The target is a deazaflavin-dependent oxidoreductase (nitroreductase family) from Micrococcales.

Target sequence: MTETDDEVVAAFRAGRTPPGMHADRLLLLTTTGRRSGDRHTSPLMRLPLPDADHVVASANASPRHPQWFRNLQVDPLVHVEVLGEEYDAVAQVLTHDEHDSAWDWILQFAPFFAEHQAGVDRTIPVVRLDRARPGEPAQGAR

Starting nanobody, numbered sequentially like the target: QVQLQESGGGLVQPGGSLRLSCAASGTISLGFLVGWYRQAPGKERELVASIDLHGRTFYAESVEGRFTISRDNVKNTLYLQMNSLKPEDTAMYYCRDEFEGSWGQGTQVTVSS

Backbone model:
């Protein structure tokens, strides 16, 4: 995470996202660090599929998974901020048919992910952000 | 509205170099993910290179090692340094802000003897 991400996060939370920064296409994902327990917020492209918001763990076709993805594999309880609302969610890493169906939808909106996938050996994960049900622990209260 | 203006194309010999520029105008900086595409006659547009706010880069296999993408956030400009050019690099080159989704008019690169 760079100082640039912190600046974007601060601007978004203050309602100062510039017009060309795609406020309606931005999602802030807060995950819990695997070793430290520290919360870490990453600005990501929001993919609002009909059933839930999704995010893609490409990191511009990096050869390794991004840290926020590795975090949510250990602790899937995450916090989501989008334009006009925020919510707690359970991150679901999609597999097999669910992954492929979501991927096809995502390529209609962001076709560059096809080139990203062709350029890396890893399968680029798609994560569905299922809103936490009432009564679920949101912050590991146990 | 963001408007993107490509420049720097031209006619070069094989093995030559060009530097393409893409200036973003309006009230905003270049976005989170910006890139260069190209379209040769009779082919679909293809992603050539991209760079995100973290400076992480992606290159198509056909250009890796020969092309270098960079961004200057002070000048609000995206660059593509194209070295060791080959005839198959001949195409119209476009820049794109992936979060905006708009296209520029493009700049022609022609590599021939």
């Amino acid at each position: 995470m760079t100082e640039t991400d912190d600046e974007v996060v601060a601007a978004f939370r203050a309602g100062r996202t510039p017009p060309g920064m795609h406020a309606d296409r931005l999602l802030l994902l807060t995950t819990t660090g695997r070793r430290s327990g520290d919360r870490h917020t990453s600005p990501l492209m929001r993919l609002p599929l009909p059933d839930a918001d999704h995010v893609v763990a490409s990191a511009n076709a990096s050869p390794r998974h991004p840290q926020w993805f590795r975090n949510l594999q250990v602790d899937p309880l995450v916090h989501v901020e989008v334009l006009g609302e925020e919510y707690d969610a359970v991150a679901q890493v999609l597999t097999h048919d669910e992954h492929d169906s979501a991927w096809d939808w995502i390529l209609q909106f962001a076709p560059f992910f096809a080139e990203h996938q062709a350029g890396v050996d890893r399968t680029i994960p798609v994560v569905r952000l299922d809103r936490a049900r009432p009564g679920e622990p949101a912050q590991g209260a146990r | 509205q963001v408007q993107l203006q490509e420049s720097g194309g031209g006619l070069v010999q094989p093995g030559g170099s060009l530097r393409l520029s893409c200036a973003a105008s309006g009230t905003i900086s270049l976005g989170f993910l910006v890139g260069w595409y190209r379209q040769a006659p009779g082919k679909e547009r293809e992603l050539v290179a991209s760079i995100d706010l973290h400076g992480r880069t992606f290159y198509a296999e056909s250009v890796e090692g020969r092309f270098t993408i960079s961004r200057d956030n002070v000048k609000n400009t995206l660059y593509l340094q194209m070295n060791s050019l080959k005839p198959e690099d001949t195409a119209m080159y476009y820049c794109r802000d992936e979060f905006e989704g708009s296209w520029g008019q493009g700049t022609q690169v022609t590599v021939s003897s």

All structures and binding effects here come from prediction, not measurement.

If the binder takes on F58→L in CDR2, its engagement with the target will likely be badly impaired. F58 rests against the target's A61, E115 and H116, whereas the leucine variant cannot be placed reliably. A smaller, branched side chain probably covers that surface less well than a flat ring.

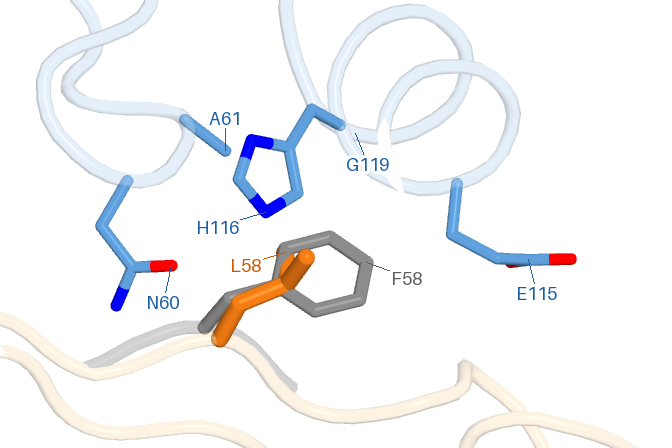
F58→L near target N60, A61, E115 and H116, with the old side chain gray, the new one orange and target residues blue. Here and below, any dashes link polar atoms that lie close in one sampled model; the text goes by what most predictions agree on, which may be fewer bonds.

Incorporating E98→I in CDR3 is predicted to reduce affinity sharply. E98 lies against the target's F112, which might seem to invite a hydrophobic partner, but isoleucine leaves the binding mode uncertain. Glutamate's reach or charge may matter.

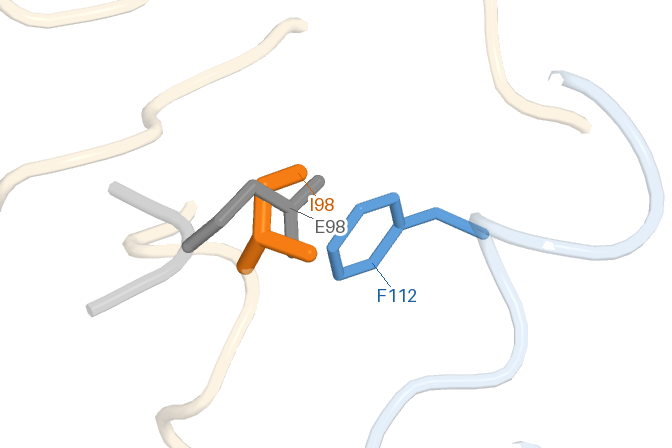
E98→I beside target F112.

The L53→M variant is modelled to bind about as well as the best design so far, still the starting one. In CDR2, L53 contacts the target's T4, and the flexible methionine also reaches D5 and P43. The extra contact brings no clear benefit, so leucine stays.

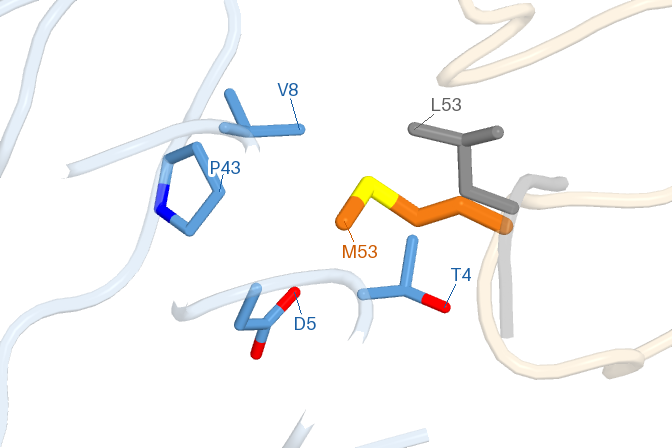
L53→M with target T4, D5, V8 and P43.

The binder with F58→Y should bind far less avidly than the best design so far. The ring that meets target A61, E115 and H116 gains only a hydroxyl, yet no dependable complex emerges. Taken with the leucine result, this suggests a site closely fitted to phenylalanine.

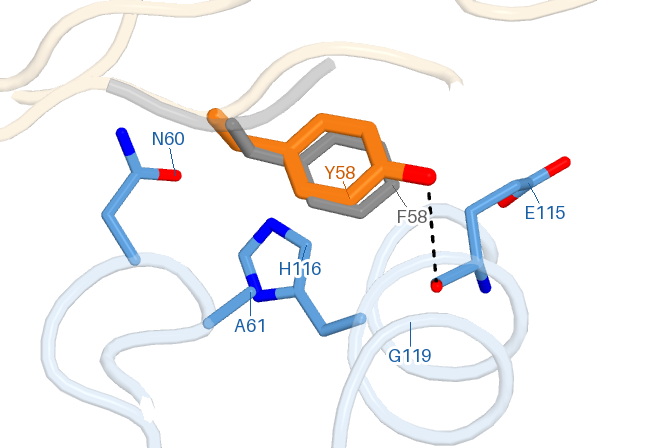
F58→Y with target A61, E115 and H116.

Predicted binding by the F99→W + E100→D variant plainly trails that of the best design so far. In CDR3, F99 sits against target R25 and M45, while E100 hydrogen-bonds to H22 through its backbone. The variant's placement is unresolved, and either the larger ring or the shorter acid could be responsible.

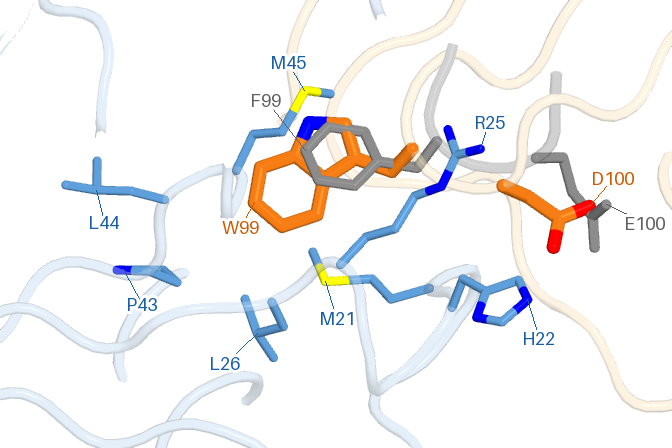
F99→W + E100→D with target H22, R25 and M45.

Bearing E98→D, the binder is expected to bind much less strongly. Aspartate keeps the charge but is one methylene shorter, and the model no longer settles on a complex. Since isoleucine also fares poorly, glutamate's length may be what suits the spot beside target F112.

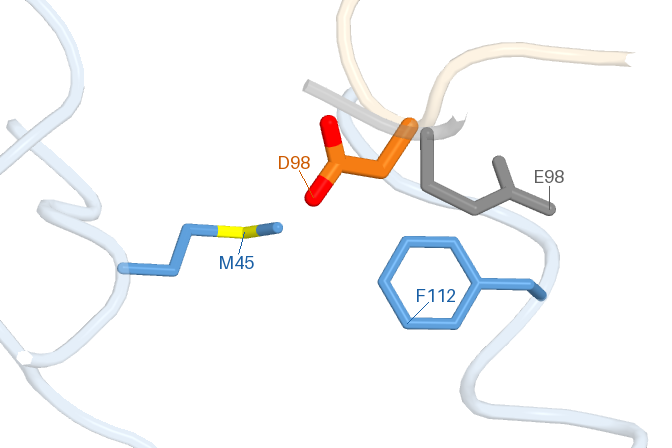
E98→D near target M45 and F112.

With L53→R + F99→L, engagement will likely be plainly enhanced. R53 keeps leucine's contact with target T4, forms a salt bridge with D5, and both touches P43 and hydrogen-bonds to its backbone. L99 retains target R25 and M45 and adds M21 and L26, while the binder's F32 picks up L44 and M45.

A positive charge suits the acidic D5, and leucine may nestle better among the nonpolar side chains, but neither edit is tested alone. Both carry forward.

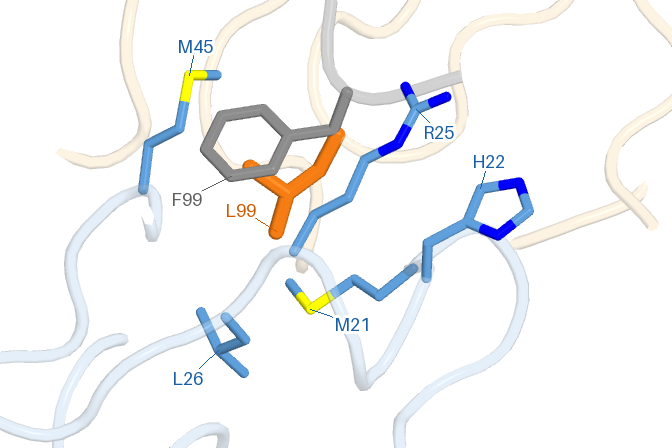
F99→L with target M21, R25, L26 and M45.

Adding F32→L in CDR1 is predicted to give a clear boost in affinity. Like phenylalanine, leucine contacts target L26, P43 and L44, but it trades M45 for V8 and M21. The binder's R53 gains target V8 while losing its D5 salt bridge and P43 contacts in this model. A more compact side chain may fit this hydrophobic patch better, and L32 is kept.

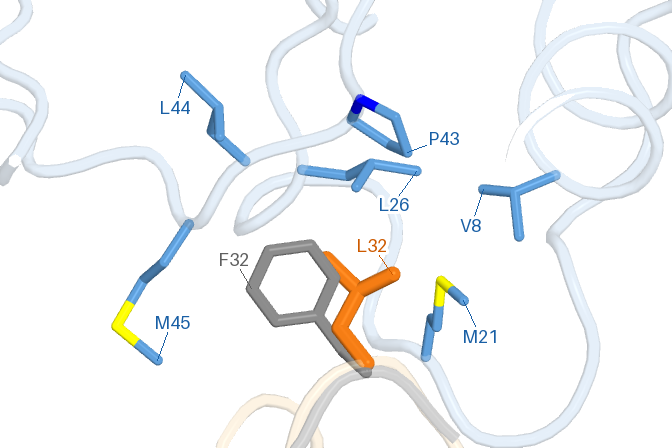
F32→L among target V8, M21, L26, P43, L44 and M45.

The G31→R variant is a plainly stronger predicted binder than the best design so far. Glycine only grazes target P19 and M21, whereas arginine lies against G20. Next door, the binder's L30 gains target E7, V8 and P18, although L32 loses M21. With no salt bridge from R31, the benefit may come from a repositioned CDR1. The best design so far now carries R31, L32, R53 and L99.

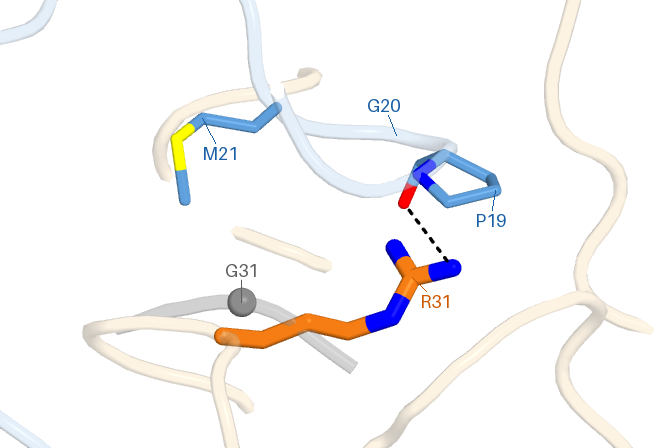
G31→R beside target P19, G20 and M21.

The binder with R56→N in CDR2 should bind about as avidly as the best design so far. Asparagine loses arginine's contact with target A59 but retains the backbone hydrogen bond to N60, which may explain the tolerance. The binder's R53 also swaps its contact with target P43 for hydrogen bonds to T4. R56 stays.

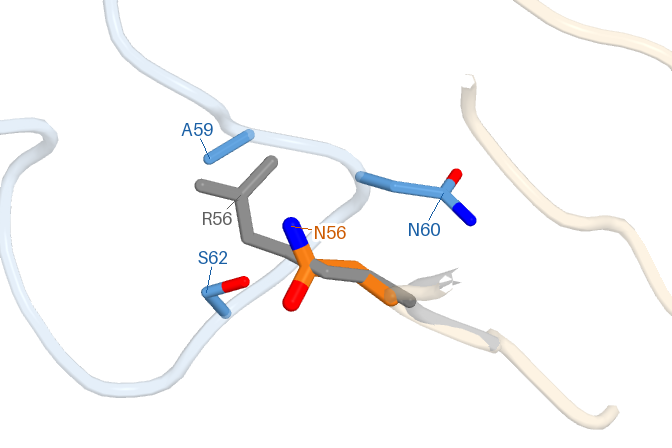
R56→N with target A59, N60 and S62.

Computed binding by the D97→Y + G101→W variant falls far below that of the best design so far. In CDR3, D97 and G101 only brush target G20 and R25, respectively. Y97 finds no lasting partner, W101 reaches target F109, and the binder's L32 gains M45. These contacts do not explain the drop, nor separate the two edits.

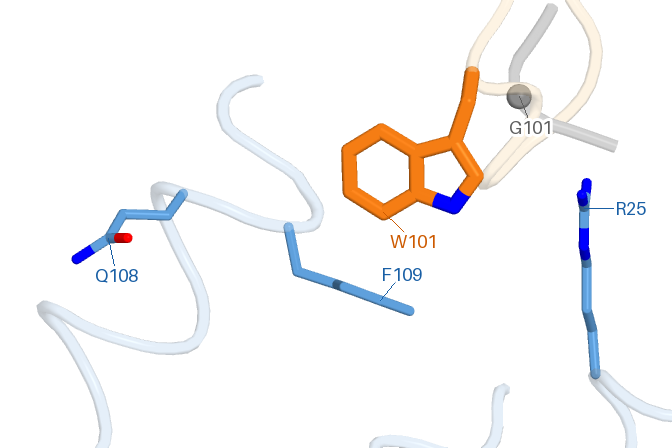
G101→W near target R25, Q108 and F109, with the old binder laid onto the new pose.

Bearing L33→V in CDR1, the binder is predicted to bind plainly less strongly. Leucine spans target N60 and F112, while valine scarcely reaches N60 and misses F112, so it is probably too short. Other contacts shift, including a new hydrogen bond from the binder's S29 to target E7, without making up the loss.

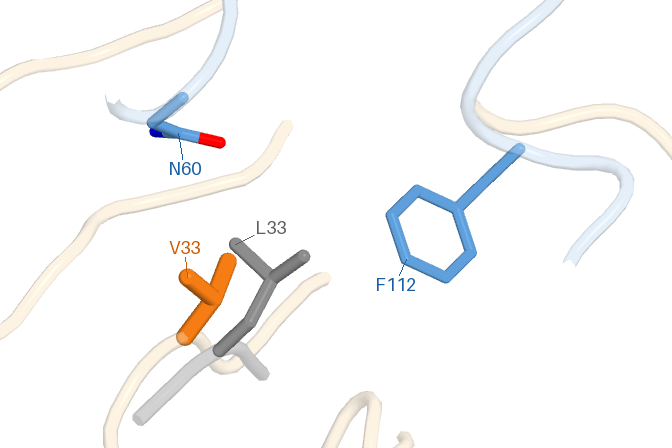
L33→V with target N60 and F112.

If the binder takes on L30→N + L32→A, its engagement will likely be severely impaired. L30 covers target T4, E7, V8 and P18, and L32 meets L26 and L44. With one made polar and the other cut short, the variant has no trustworthy placement. Lost hydrophobic packing is a plausible cause, though each edit's share is unknown.

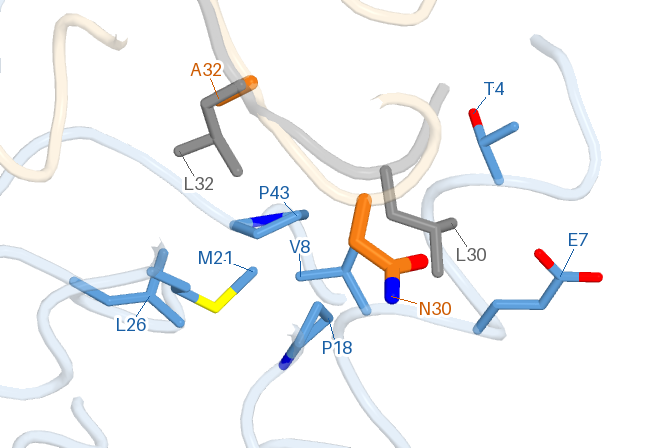
L30→N + L32→A laid onto the earlier design's pose, near target E7, V8, P18 and L26.

Incorporating S50→Y in CDR2 is expected to reduce affinity greatly. Serine hydrogen-bonds to target N60 through both its backbone and its side chain. Tyrosine yields no convincing complex, probably because its ring is too bulky for such a close approach.

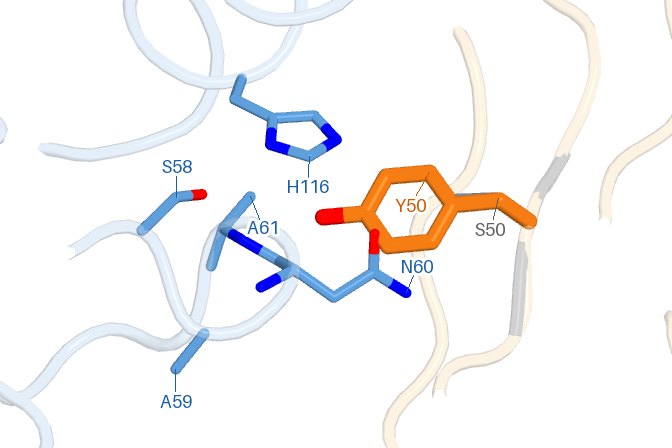
S50→Y laid onto the earlier design's pose, near target A59, N60, A61 and H116.

The H54→R variant is modelled as essentially no different from the best design so far. In CDR2, histidine touches and hydrogen-bonds to target D5, while arginine forms a salt bridge with it and reaches T2. One polar partner for D5 seems as good as the other, and H54 remains.

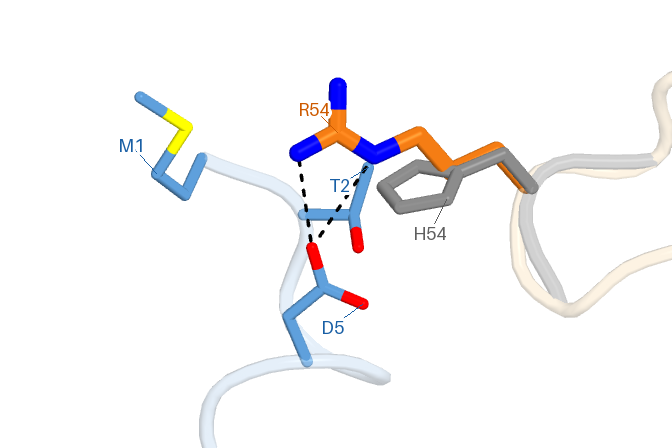
H54→R with target M1, T2 and D5.

The binder with D97→Q should bind far less avidly than the best design so far. Aspartate hardly meets target G20, yet glutamine leaves the complex poorly defined. Target contacts do not explain this. D97 may instead help shape CDR3, which would also fit the earlier design containing Y97.

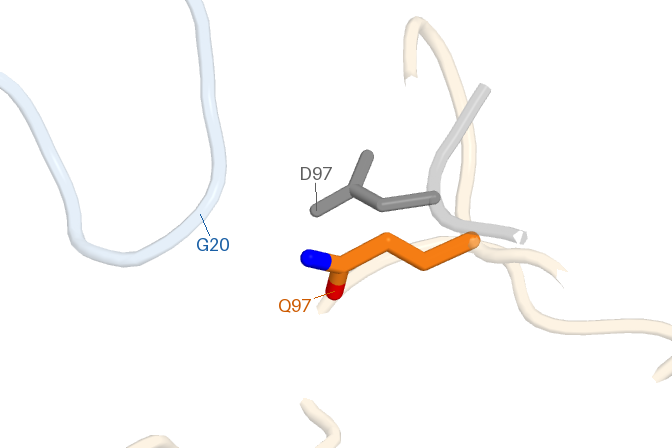
D97→Q near target G20.

Predicted binding by the E100→R variant lags far behind that of the best design so far. Glutamate rests against target H22. Arginine keeps that contact, adds G20 and M21, and makes hydrogen bonds to P19 and H22. The binder's R31 gains a salt bridge to target E7 and L32 gains V8 and M21, but L30 loses E7, V8 and P18. Displacing L30 may outweigh the gains, or the reversed charge may be unfavorable near target R25.

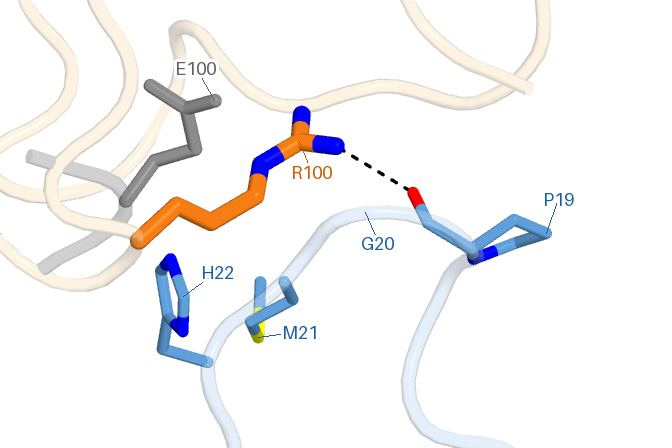
E100→R with target P19, G20, M21 and H22.

Bearing G101→L, the binder is predicted to bind with about unchanged strength. Leucine, like glycine, only skims target R25, so this position appears peripheral. G101 stays.

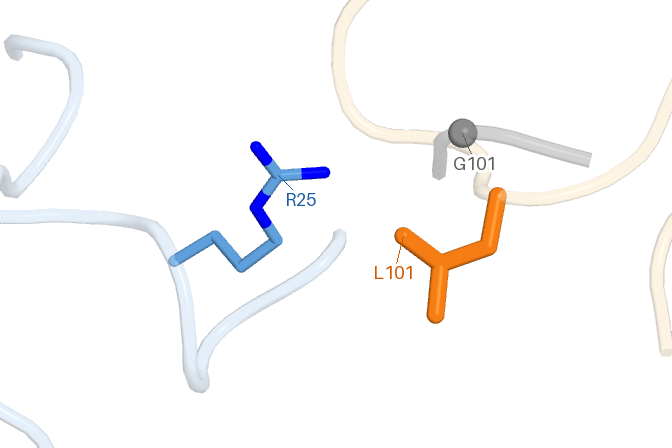
G101→L near target R25.

The best design overall carries G31→R + F32→L + L53→R + F99→L and is predicted to bind far better than the start. Its interface is modelled with confidence, and R53 again shows the salt bridge to target D5 and the hydrogen bond to P43.

Final sequence: QVQLQESGGGLVQPGGSLRLSCAASGTISLRLLVGWYRQAPGKERELVASIDRHGRTFYAESVEGRFTISRDNVKNTLYLQMNSLKPEDTAMYYCRDELEGSWGQGTQVTVSS

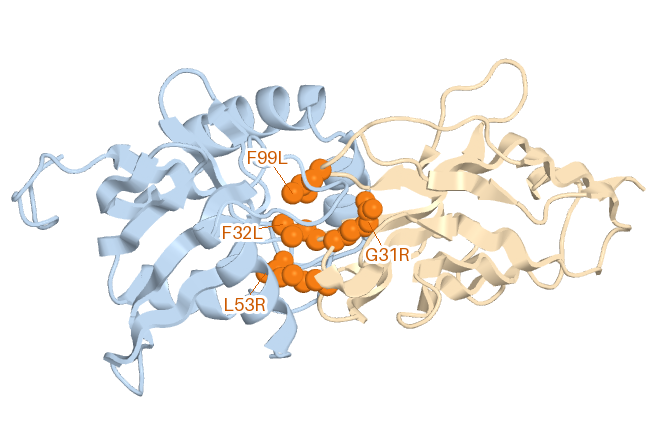
The final complex, with the target pale blue, the binder pale orange and side chains that differ from the start as orange spheres.

For this target, the predictions favor medium-sized hydrophobic side chains at several binder positions: L30 against target V8 and P18, L32 against L26 and L44, L33 across N60 and F112, and L99 against L26 and M45. Arginine is favored over glycine at 31. Hydrogen-bond donors at 53 and 54 suit target D5, although the evidence for R53 is shared with L99.

Around target N60, A61 and the F112–H116 helix, the predictions favor keeping the binder's small, hydrogen-bonding S50, phenylalanine at 58 and full-length glutamate at 98. D97 and E100 are also best retained, while 56 and 101 show some freedom. Avoid bulk at 50, shortening 33 or 98, stripping both leucines at 30 and 32, and arginine at 100. More contacts alone do not mean better predicted binding.